Scientist: A phenylalanine on a strand of the CRISPR-associated protein Cas5 meets both a strand and a helix of this 85-residue minibinder.

The target sequence is: MKVCIMEAFQFEIEGNWGHFKKPETNNNPLSHDIITKTALIGLVGAVLGIERTEMKGLFPVLSKDLLYSVKVVKPVKKISYGFISKEANNPTGKGSRKSFEFLKSPAFAIILSLYEEYAEKQSQKLFFEFKKSIFEECAIYTPILGWHNCPANLYYKSSGKIVGKGSDEFETNYFFSAKNHIPTPIDINGAFRVGFDRLPTYQNDDFWNCPDKYTDMIYLDSGQTLKVNGEYYVYEGMDISSHSIVEKCYMI

The starting binder is: VDFSRAKNGREVLRATRDGRTYILDIDRESDEVEIRYGDAVVKVPLNAARDDDIDEGTIQDALRFADALINRDLLDDFDIEEIEA

Computed backbone of the complex, before any changes:
């Protein structure tokens, strides 16, 4: 292990609905399966009461200075809600059916870290203020799961550090890369559920446009773990009950 | 195989590579595929990027992952064919 990213903490986010919009789905918005880095940066802004115009400049900065990992706490479920446009209610007119794709009862556990070697002082300040706000259960604006009509609950879980980085076999229930991680074969005694999501890794300051960079990720269904070979970080933390927590997870 | 001819319902496909055969049962109503190899089943949500289309790249990624999970193989793409309409 050779890289030490100093500060990290773990929290959970959940709500009744979620929508992490796929950028090029304007007519029938589709959602990512899991919380995106773009949505996490927006969440920092909401918790800290940062105005939208200021947030535009922060997206590229925080995209570079933060790393995250996520595991699914509840099974990923999606539903499409359909409606007919105002003109579609005319029996003789051409109508258009619109739909929104939502996550149903999404719940995620997140490890968030500073990329210490490159983190700007502003990013360090925002990271620690965000961590403190989650610990104190205080948010300036309503926390959301991607979309303003998807309010979220936040739960502080643990605080600690990234203490190392490896590239070998590790066991995890956090997400990992589709290209660069290889699972150890298992004897499946029933259904094994995984999902695939192409997640943004960098959001530019024109947040109406697509994120600039993506990576293909695999996530495991709630309650599943897997041994995979590839890159990971080592998180060492302490929960509120003073239990030691060690997690090995890929971070983006 | 033409994944762009989306149907409401289920499709059954056969994927083969290097003597291994997987059966895919695609359920468009649940937006899910079951990938079967013998008694092993891997379930993958499709999470389609377009209204009616399933991306073959997603299916190939799911097959390669399932094969690595069951057989520890890093194969190229599978040959996929529809076996029941």
């Amino acid at each position: 292990m050779k890289v030490c990213i100093m500060e990290a903490f773990q929290f959970e986010i959940e709500g009744n609905w979620g929508h992490f919009k796929k950028p090029e789905t304007n007519n029938n918005p589709l959602s990512h399966d899991i919380i995106t880095k773009t949505a996490l940066i927006g969440l920092v802004g909401a918790v800290l009461g940062i105005e939208r115009t200021e947030m535009k400049g922060l997206f590229p900065v925080l995209s570079k200075d933060l790393l995250y990992s996520v595991k699914v706490v509840k099974p990923v479920k999606k539903i499409s809600y359909g409606f007919i446009s105002k003109e579609a209610n005319n029996p003789t007119g051409k109508g258009s059916r619109k739909s929104f794709e939502f996550l149903k009862s999404p719940a995620f556990a997140i490890i968030l870290s500073l990329y210490e070697e490159y983190a700007e002082k502003q990013s360090q300040k925002l990271f620690f203020e965000f961590k403190k706000s989650i610990f104190e259960e205080c948010a300036i604006y309503t926390p959301i799961l991607g979309w303003h009509n998807c309010p979220a609950n936040l739960y502080y879980k643990s605080s600690g550090k990234i203490v190392g980085k490896g590239s070998d076999e590790f066991e995890t229930n956090y997400f990992f890369s589709a290209k660069n991680h290889i699972p150890t074969p298992i004897d499946i005694n029933g259904a094994f559920r995984v999902g695939f999501d192409r997640l943004p890794t960098y959001q530019n300051d024109d947040f109406w446009n697509c994120p600039d960079k993506y990576t293909d990720m695999i996530y495991l269904d709630s309650g599943q773990t897997l041994k995979v070979n590839g890159e990971y970080y080592v998180y060492e933390g302490m929960d509120i009950s003073s239990h030691s927590i060690v997690e090995k997870c890929y971070m983006i | 195989v033409d994944f762009s001819r989306a149907k409401n319902g289920r499709e059954v496909l056969r994927a083969t590579r290097d003597g291994r055969t997987y059966i895919l049962d695609i359920d468009r109503e649940s937006d899910e595929v079951e990938i079967r190899y013998g008694d092993a089943v891997v379930k993958v949500p499709l999470n389609a990027a377009r209204d009616d289309d399933i991306d073959e790249g997603t299916i190939q990624d799911a097959l390669r992952f399932a094969d690595a999970l069951i057989n520890r193989d890093l194969l190229d793409d599978f040959d996929i064919e529809e076996i029941e309409a």

How do they fit together?

Colleague: The structures and outcomes here are computational predictions, so the effects on binding are estimated rather than measured. That phenylalanine is Cas5 Phe196. Binder strand 4 pairs with the target backbone at Phe192 and Val194, while helix 2 covers the neighboring hydrophobic surface.

Scientist: What does Arg72→Gly do in the binder?

Colleague: This loop arginine hydrogen-bonds to the backbone of Cas5 Pro183 and rests against Pro185. Replacing it is expected to help, so this becomes the baseline. Glycine only grazes Pro185, but binder Val41 gains a backbone bond to target Gly190. A more flexible loop may let the strand settle.

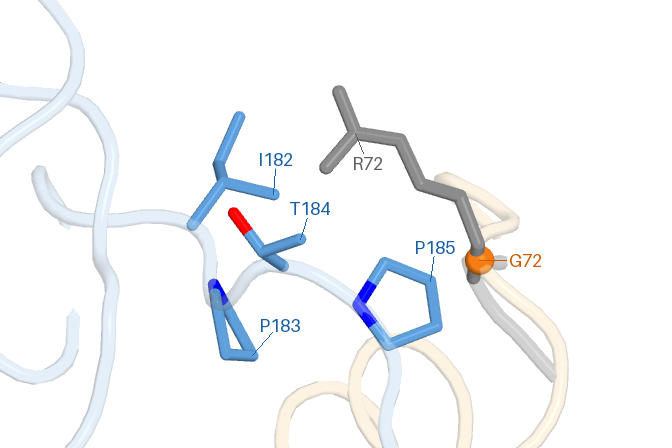
Arg72→Gly beside Cas5 Pro183 and Pro185, with the old side chain gray, the new orange and target residues blue. Throughout, dashed lines are the polar contacts of just the one model drawn; the text goes by what most predictions agree on, which may be fewer bonds.

Scientist: And Val44→Leu + Leu74→Trp?

Colleague: Val44, on strand 4, touches target Phe196, and loop residue Leu74 touches target Ile182. The pair ranks worse. The binder shifts, with leucine meeting Cas5 Phe192 and tryptophan reaching Ala178, Lys179 and Ile218. Binder Val41 loses its backbone bond to Phe192, so the added bulk may disturb strand pairing.

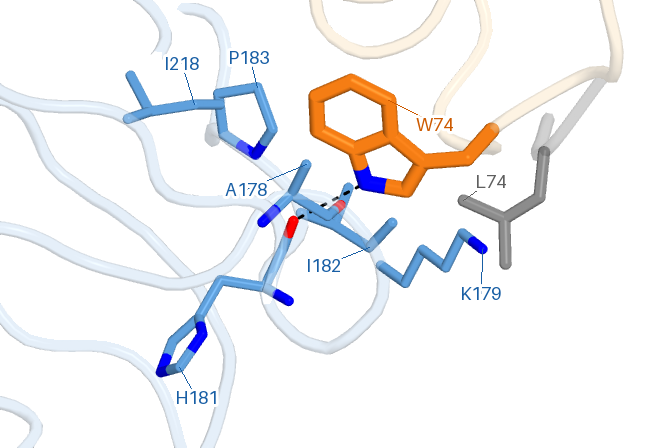
Leu74→Trp near Cas5 Ala178, Lys179 and Ile182, with the old binder overlaid on the new pose.

Scientist: What about Val42→Lys + Ala62→Val?

Colleague: Strand residue Val42 brushes Cas5 Ile188, Phe192 and Val194, while helical Ala62 meets Phe196. This ranks far worse, with no reliable placement of the binder. A charge beside hydrophobic residues could be costly, though neither change is tried alone.

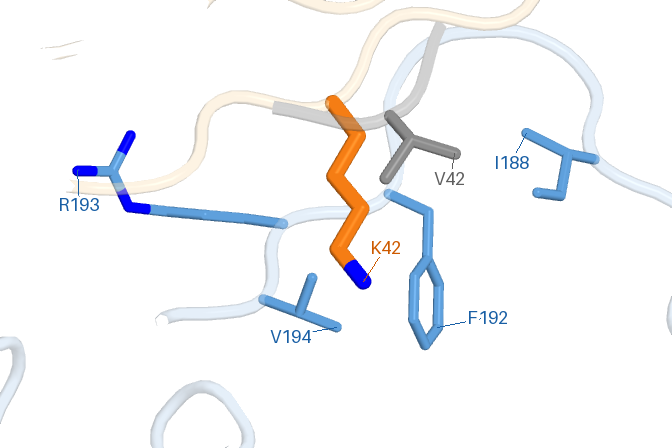
Val42→Lys overlaid on the earlier pose, near Cas5 Ile188, Phe192 and Val194.

Scientist: How does Lys43→Glu + Ala48→Pro fare?

Colleague: Lys43 pairs with the target strand and lies against its Ala191 and Arg193; loop residue Ala48 skims Cas5 Lys22. The pair ranks better and becomes the baseline. Glutamate adds a salt bridge to Arg193, and proline's backbone hydrogen-bonds to Lys22. Charge matching and a stiffer loop may both contribute.

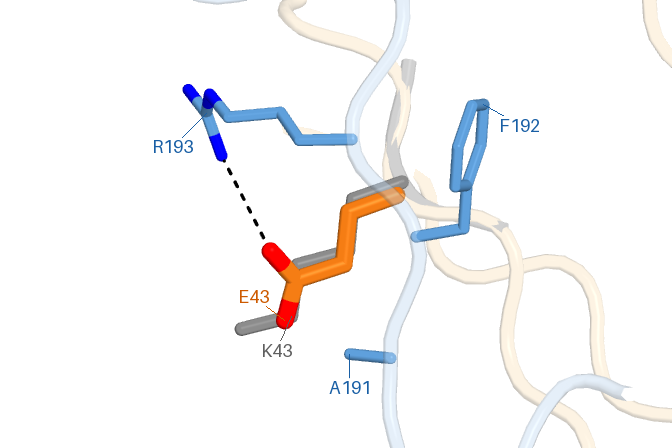
Lys43→Glu beside Cas5 Ala191 and Arg193.

Scientist: Suppose we take Ala40→Gly + Val44→Leu + Pro48→Glu.

Colleague: The old residues contact Cas5 Ile188, Phe196 and Lys22, respectively. These changes are expected to hurt badly, and no dependable pose emerges. Glycine and the loss of proline may loosen the strand and loop, while leucine may crowd the interface.

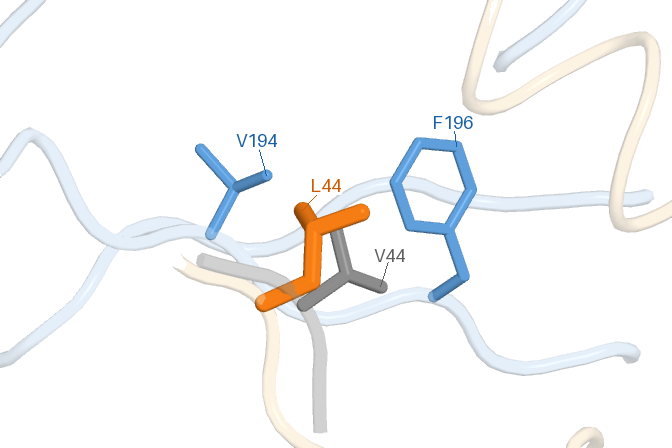
Val44→Leu near Cas5 Val194 and Phe196.

Scientist: What happens with Glu32→Arg + Glu43→Tyr + Ala68→Gly?

Colleague: Both glutamates, on strands 3 and 4, form salt bridges with target Arg193, and helical Ala68 touches target Pro183. The result ranks far worse. Tyrosine keeps the backbone pairing, but both bridges vanish and glycine hardly reaches Pro183. Losing negative charge near Arg193 is plausibly part of the cost.

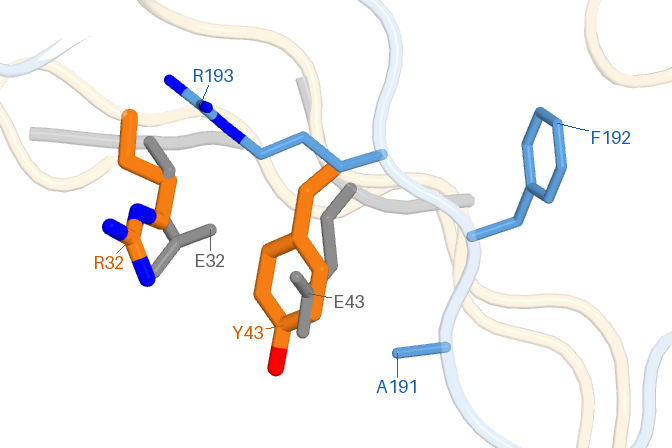
Glu43→Tyr + Glu32→Arg around Cas5 Arg193.

Scientist: And Phe65→Leu alone?

Colleague: From helix 2, Phe65 nestles among Cas5 Phe176, Pro183, Val194, Phe196, Ile218 and Leu226. Leucine ranks far worse. It retains only Val194 and Ile218, suggesting that this pocket needs the ring's size and shape as well as its hydrophobicity.

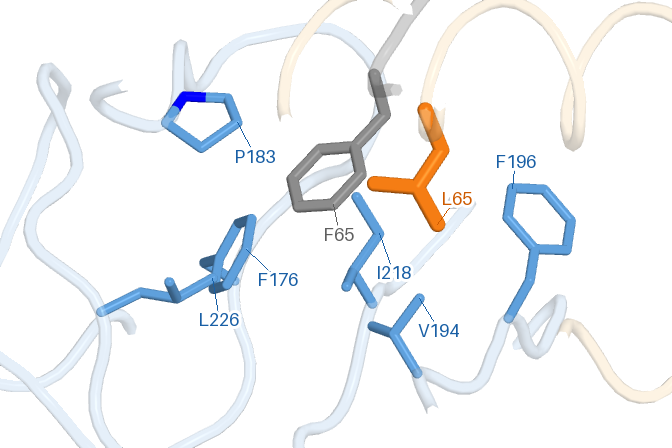
Phe65→Leu among Cas5 Phe176, Val194, Phe196 and Ile218.

Scientist: What of Arg5→Lys + Asp51→Ser?

Colleague: Arg5, in helix 1, has no lasting target contact, while loop residue Asp51 hydrogen-bonds to Cas5 Asn28. This round is expected to hurt. Neither replacement holds a contact, and binder Arg50 loses its salt bridge to target Glu24, so the loop may be less well anchored.

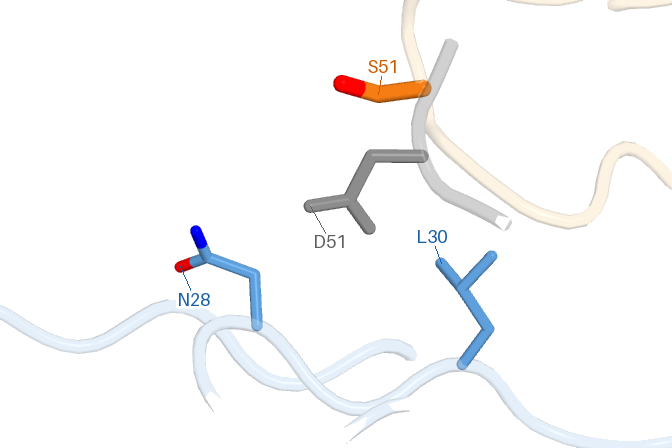
Asp51→Ser near Cas5 Asn28 and Leu30.

Scientist: How about Ala40→Glu + Asn47→Gln?

Colleague: Ala40 leans on target Ile188. Asn47, in the loop, hydrogen-bonds to Cas5 Lys22, Lys78, Asp197 and the Phe196 backbone. The variant ranks far worse and cannot be placed with confidence. Glutamine may be too long for that network, and glutamate may suit Ile188 poorly.

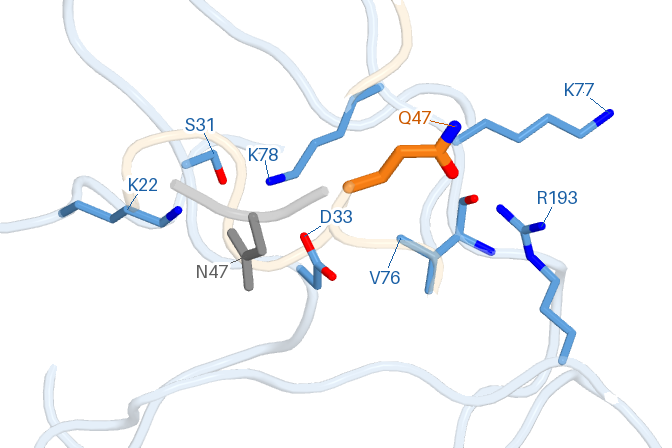
Asn47→Gln overlaid on the earlier pose, near Cas5 Lys22, Asp33 and Lys78.

Scientist: Where does Glu43→Thr + Ala49→Leu land?

Colleague: Glu43 bridges to target Arg193, and loop residue Ala49 lightly touches Cas5 Lys22, Thr25 and Leu30. The variant ranks worse than the baseline. Leucine reaches target Arg198 and Tyr214, and threonine preserves strand pairing, but perhaps neither offsets the lost salt bridge.

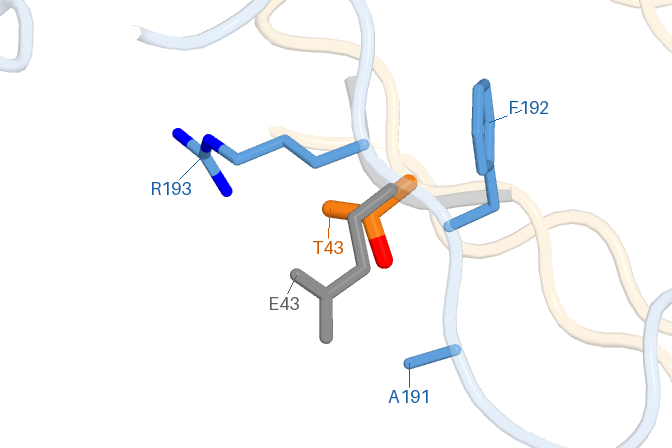
Glu43→Thr beside Cas5 Phe192 and Arg193.

Scientist: Consider Val41→Pro + Ala68→Ile + Leu74→Lys.

Colleague: Val41 makes backbone bonds to Cas5 Gly190 and Phe192; the other two touch its Pro183 and Ile182. The trio is expected to hurt greatly, leaving the pose uncertain. Proline lacks the amide hydrogen used in strand pairing, making it one likely culprit.

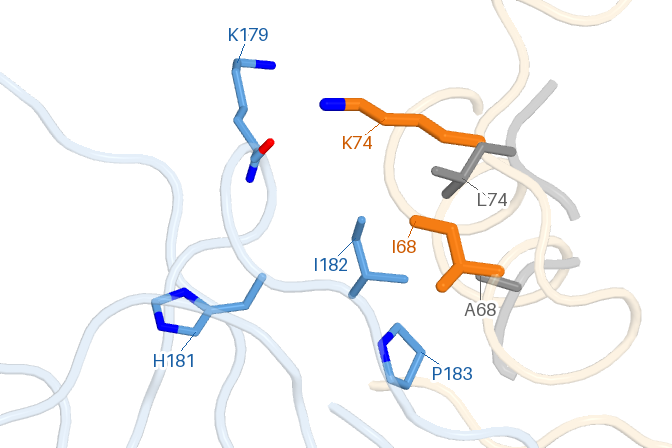
Ala68→Ile + Leu74→Lys overlaid on the earlier pose, near Cas5 Ile182 and Pro183.

Scientist: And Glu43→Arg + Pro48→Ala + Phe65→Arg?

Colleague: The originals engage the target's Arg193, Lys22 and hydrophobic pocket, respectively. This ranks far worse. The binder adopts another pose, where Arg43 sits near the like-charged Arg193, Ala48 loses contact and Arg65 keeps only target Phe196. Positive charge probably suits neither Arg193 nor the pocket.

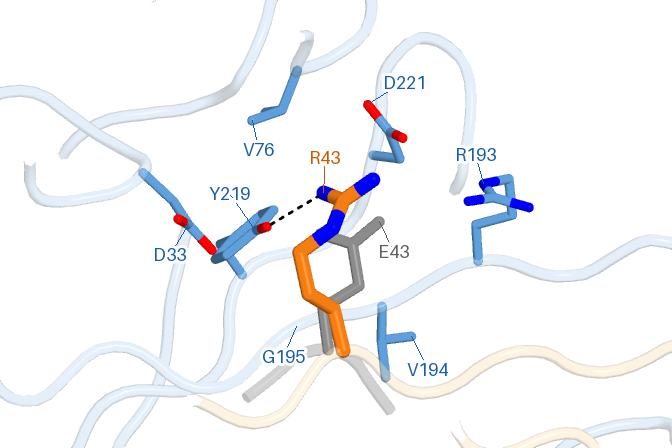
Glu43→Arg near Cas5 Val76, Arg193 and Tyr219, with the old binder overlaid on the new pose.

Scientist: What comes of Pro45→Val + Arg50→Asp + Ala62→Trp?

Colleague: Pro45, on strand 4, touches target Arg193, Arg50 bridges to target Glu24, and Ala62 meets target Phe196. Together the changes are expected to help, and the baseline takes all three. Valine gains a backbone bond to Cas5 Val194, tryptophan lies against Phe196, and aspartate just brushes Leu30. Added strand pairing or aromatic packing may outweigh the salt bridges lost at binder positions 43 and 50.

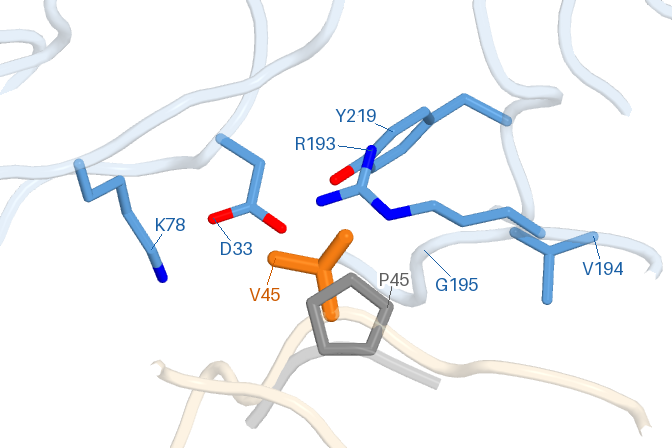
Pro45→Val beside Cas5 Arg193 and Val194.

Scientist: How does Leu46→Ile + Asp51→Glu + Phe65→Met compare?

Colleague: In the loop, Leu46's backbone bonds to Cas5 Lys78, and Asp51 now only grazes its Asn28, Leu30 and Ser99. Phe65 fills the pocket. The combination ranks far worse, with no trustworthy pose. Losing the ring is a plausible cause, given the leucine result, but the loop changes could matter too.

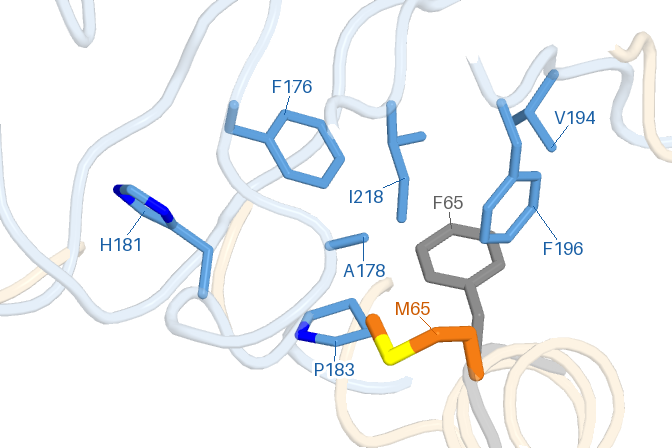
Phe65→Met overlaid on the earlier pose, among Cas5 Phe176, Pro183 and Phe196.

Scientist: What about Glu43→Leu + Phe65→Glu?

Colleague: Glu43 still pairs with target Phe192 and Val194, and Phe65 occupies the pocket. Replacing them is expected to hurt severely. The binder slips, with Val44 taking over those backbone bonds and Glu65 touching just Cas5 Phe196 and Ile218. A carboxylate is probably unwelcome in so hydrophobic a site.

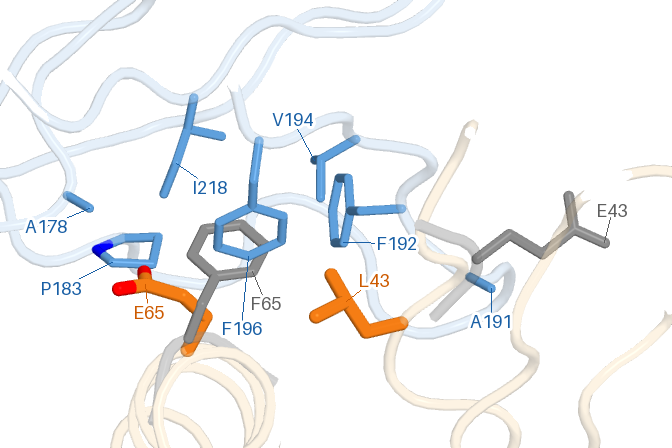
Phe65→Glu + Glu43→Leu near Cas5 Phe192, Val194 and Phe196.

Scientist: And Ile70→Tyr?

Colleague: Ile70, on helix 2, rests against Cas5 Ile188. Tyrosine ranks far worse. Its bulky ring may not fit, but without a credible pose there are no contacts to explain the result.

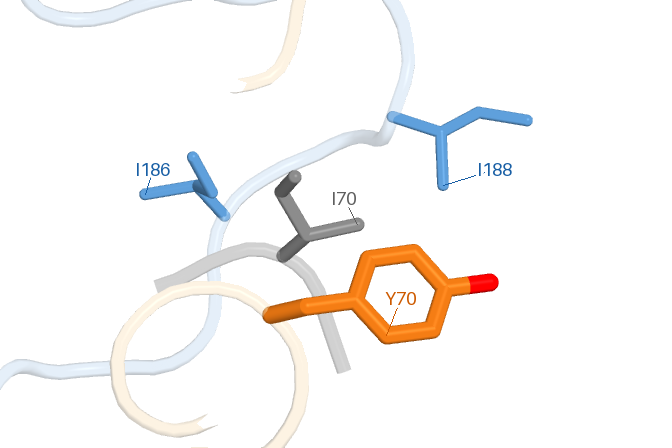
Ile70→Tyr beside Cas5 Ile186 and Ile188.

Scientist: Which design comes out best?

Colleague: The one carrying Arg72→Gly + Lys43→Glu + Ala48→Pro + Pro45→Val + Arg50→Asp + Ala62→Trp. It ranks far better than the start and has a confidently predicted interface.

Its sequence is: VDFSRAKNGREVLRATRDGRTYILDIDRESDEVEIRYGDAVVEVVLNPADDDDIDEGTIQDWLRFADALINGDLLDDFDIEEIEA

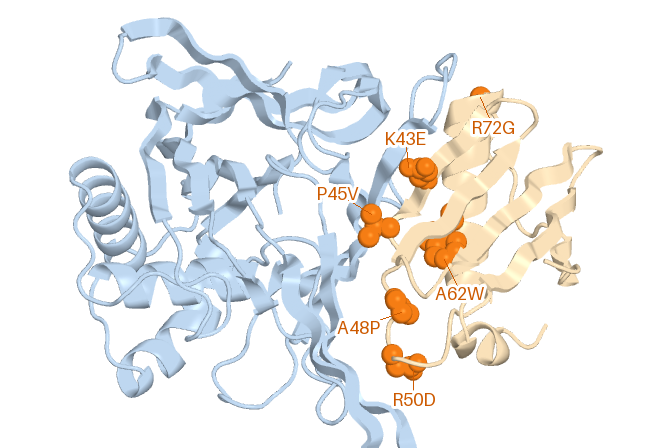
The whole final complex, with Cas5 pale blue, the binder pale orange and side chains that differ from the start as orange spheres.

Scientist: So what does Cas5 want from a binder?

Colleague: The predictions favor a strand that pairs with target Phe192 and Val194 through binder positions 41, 43 and 45, beside a helix that seats Phe65 in the hydrophobic pocket. Binder Ala40, Leu69 and Ile70 cover target Ile188, while binder Val44 and Trp62 cover target Phe196. The predictions also favor acidic residues at 32 and 43 near target Arg193, Asn47 and Pro48 in the binder's hydrogen-bonding loop, and glycine at 72.

The clearest things to avoid are leucine at 65 and tyrosine at 70, each tried alone. Grouped changes argue more tentatively against proline in the pairing strand, positive charge facing Arg193, and charged side chains on the hydrophobic surface.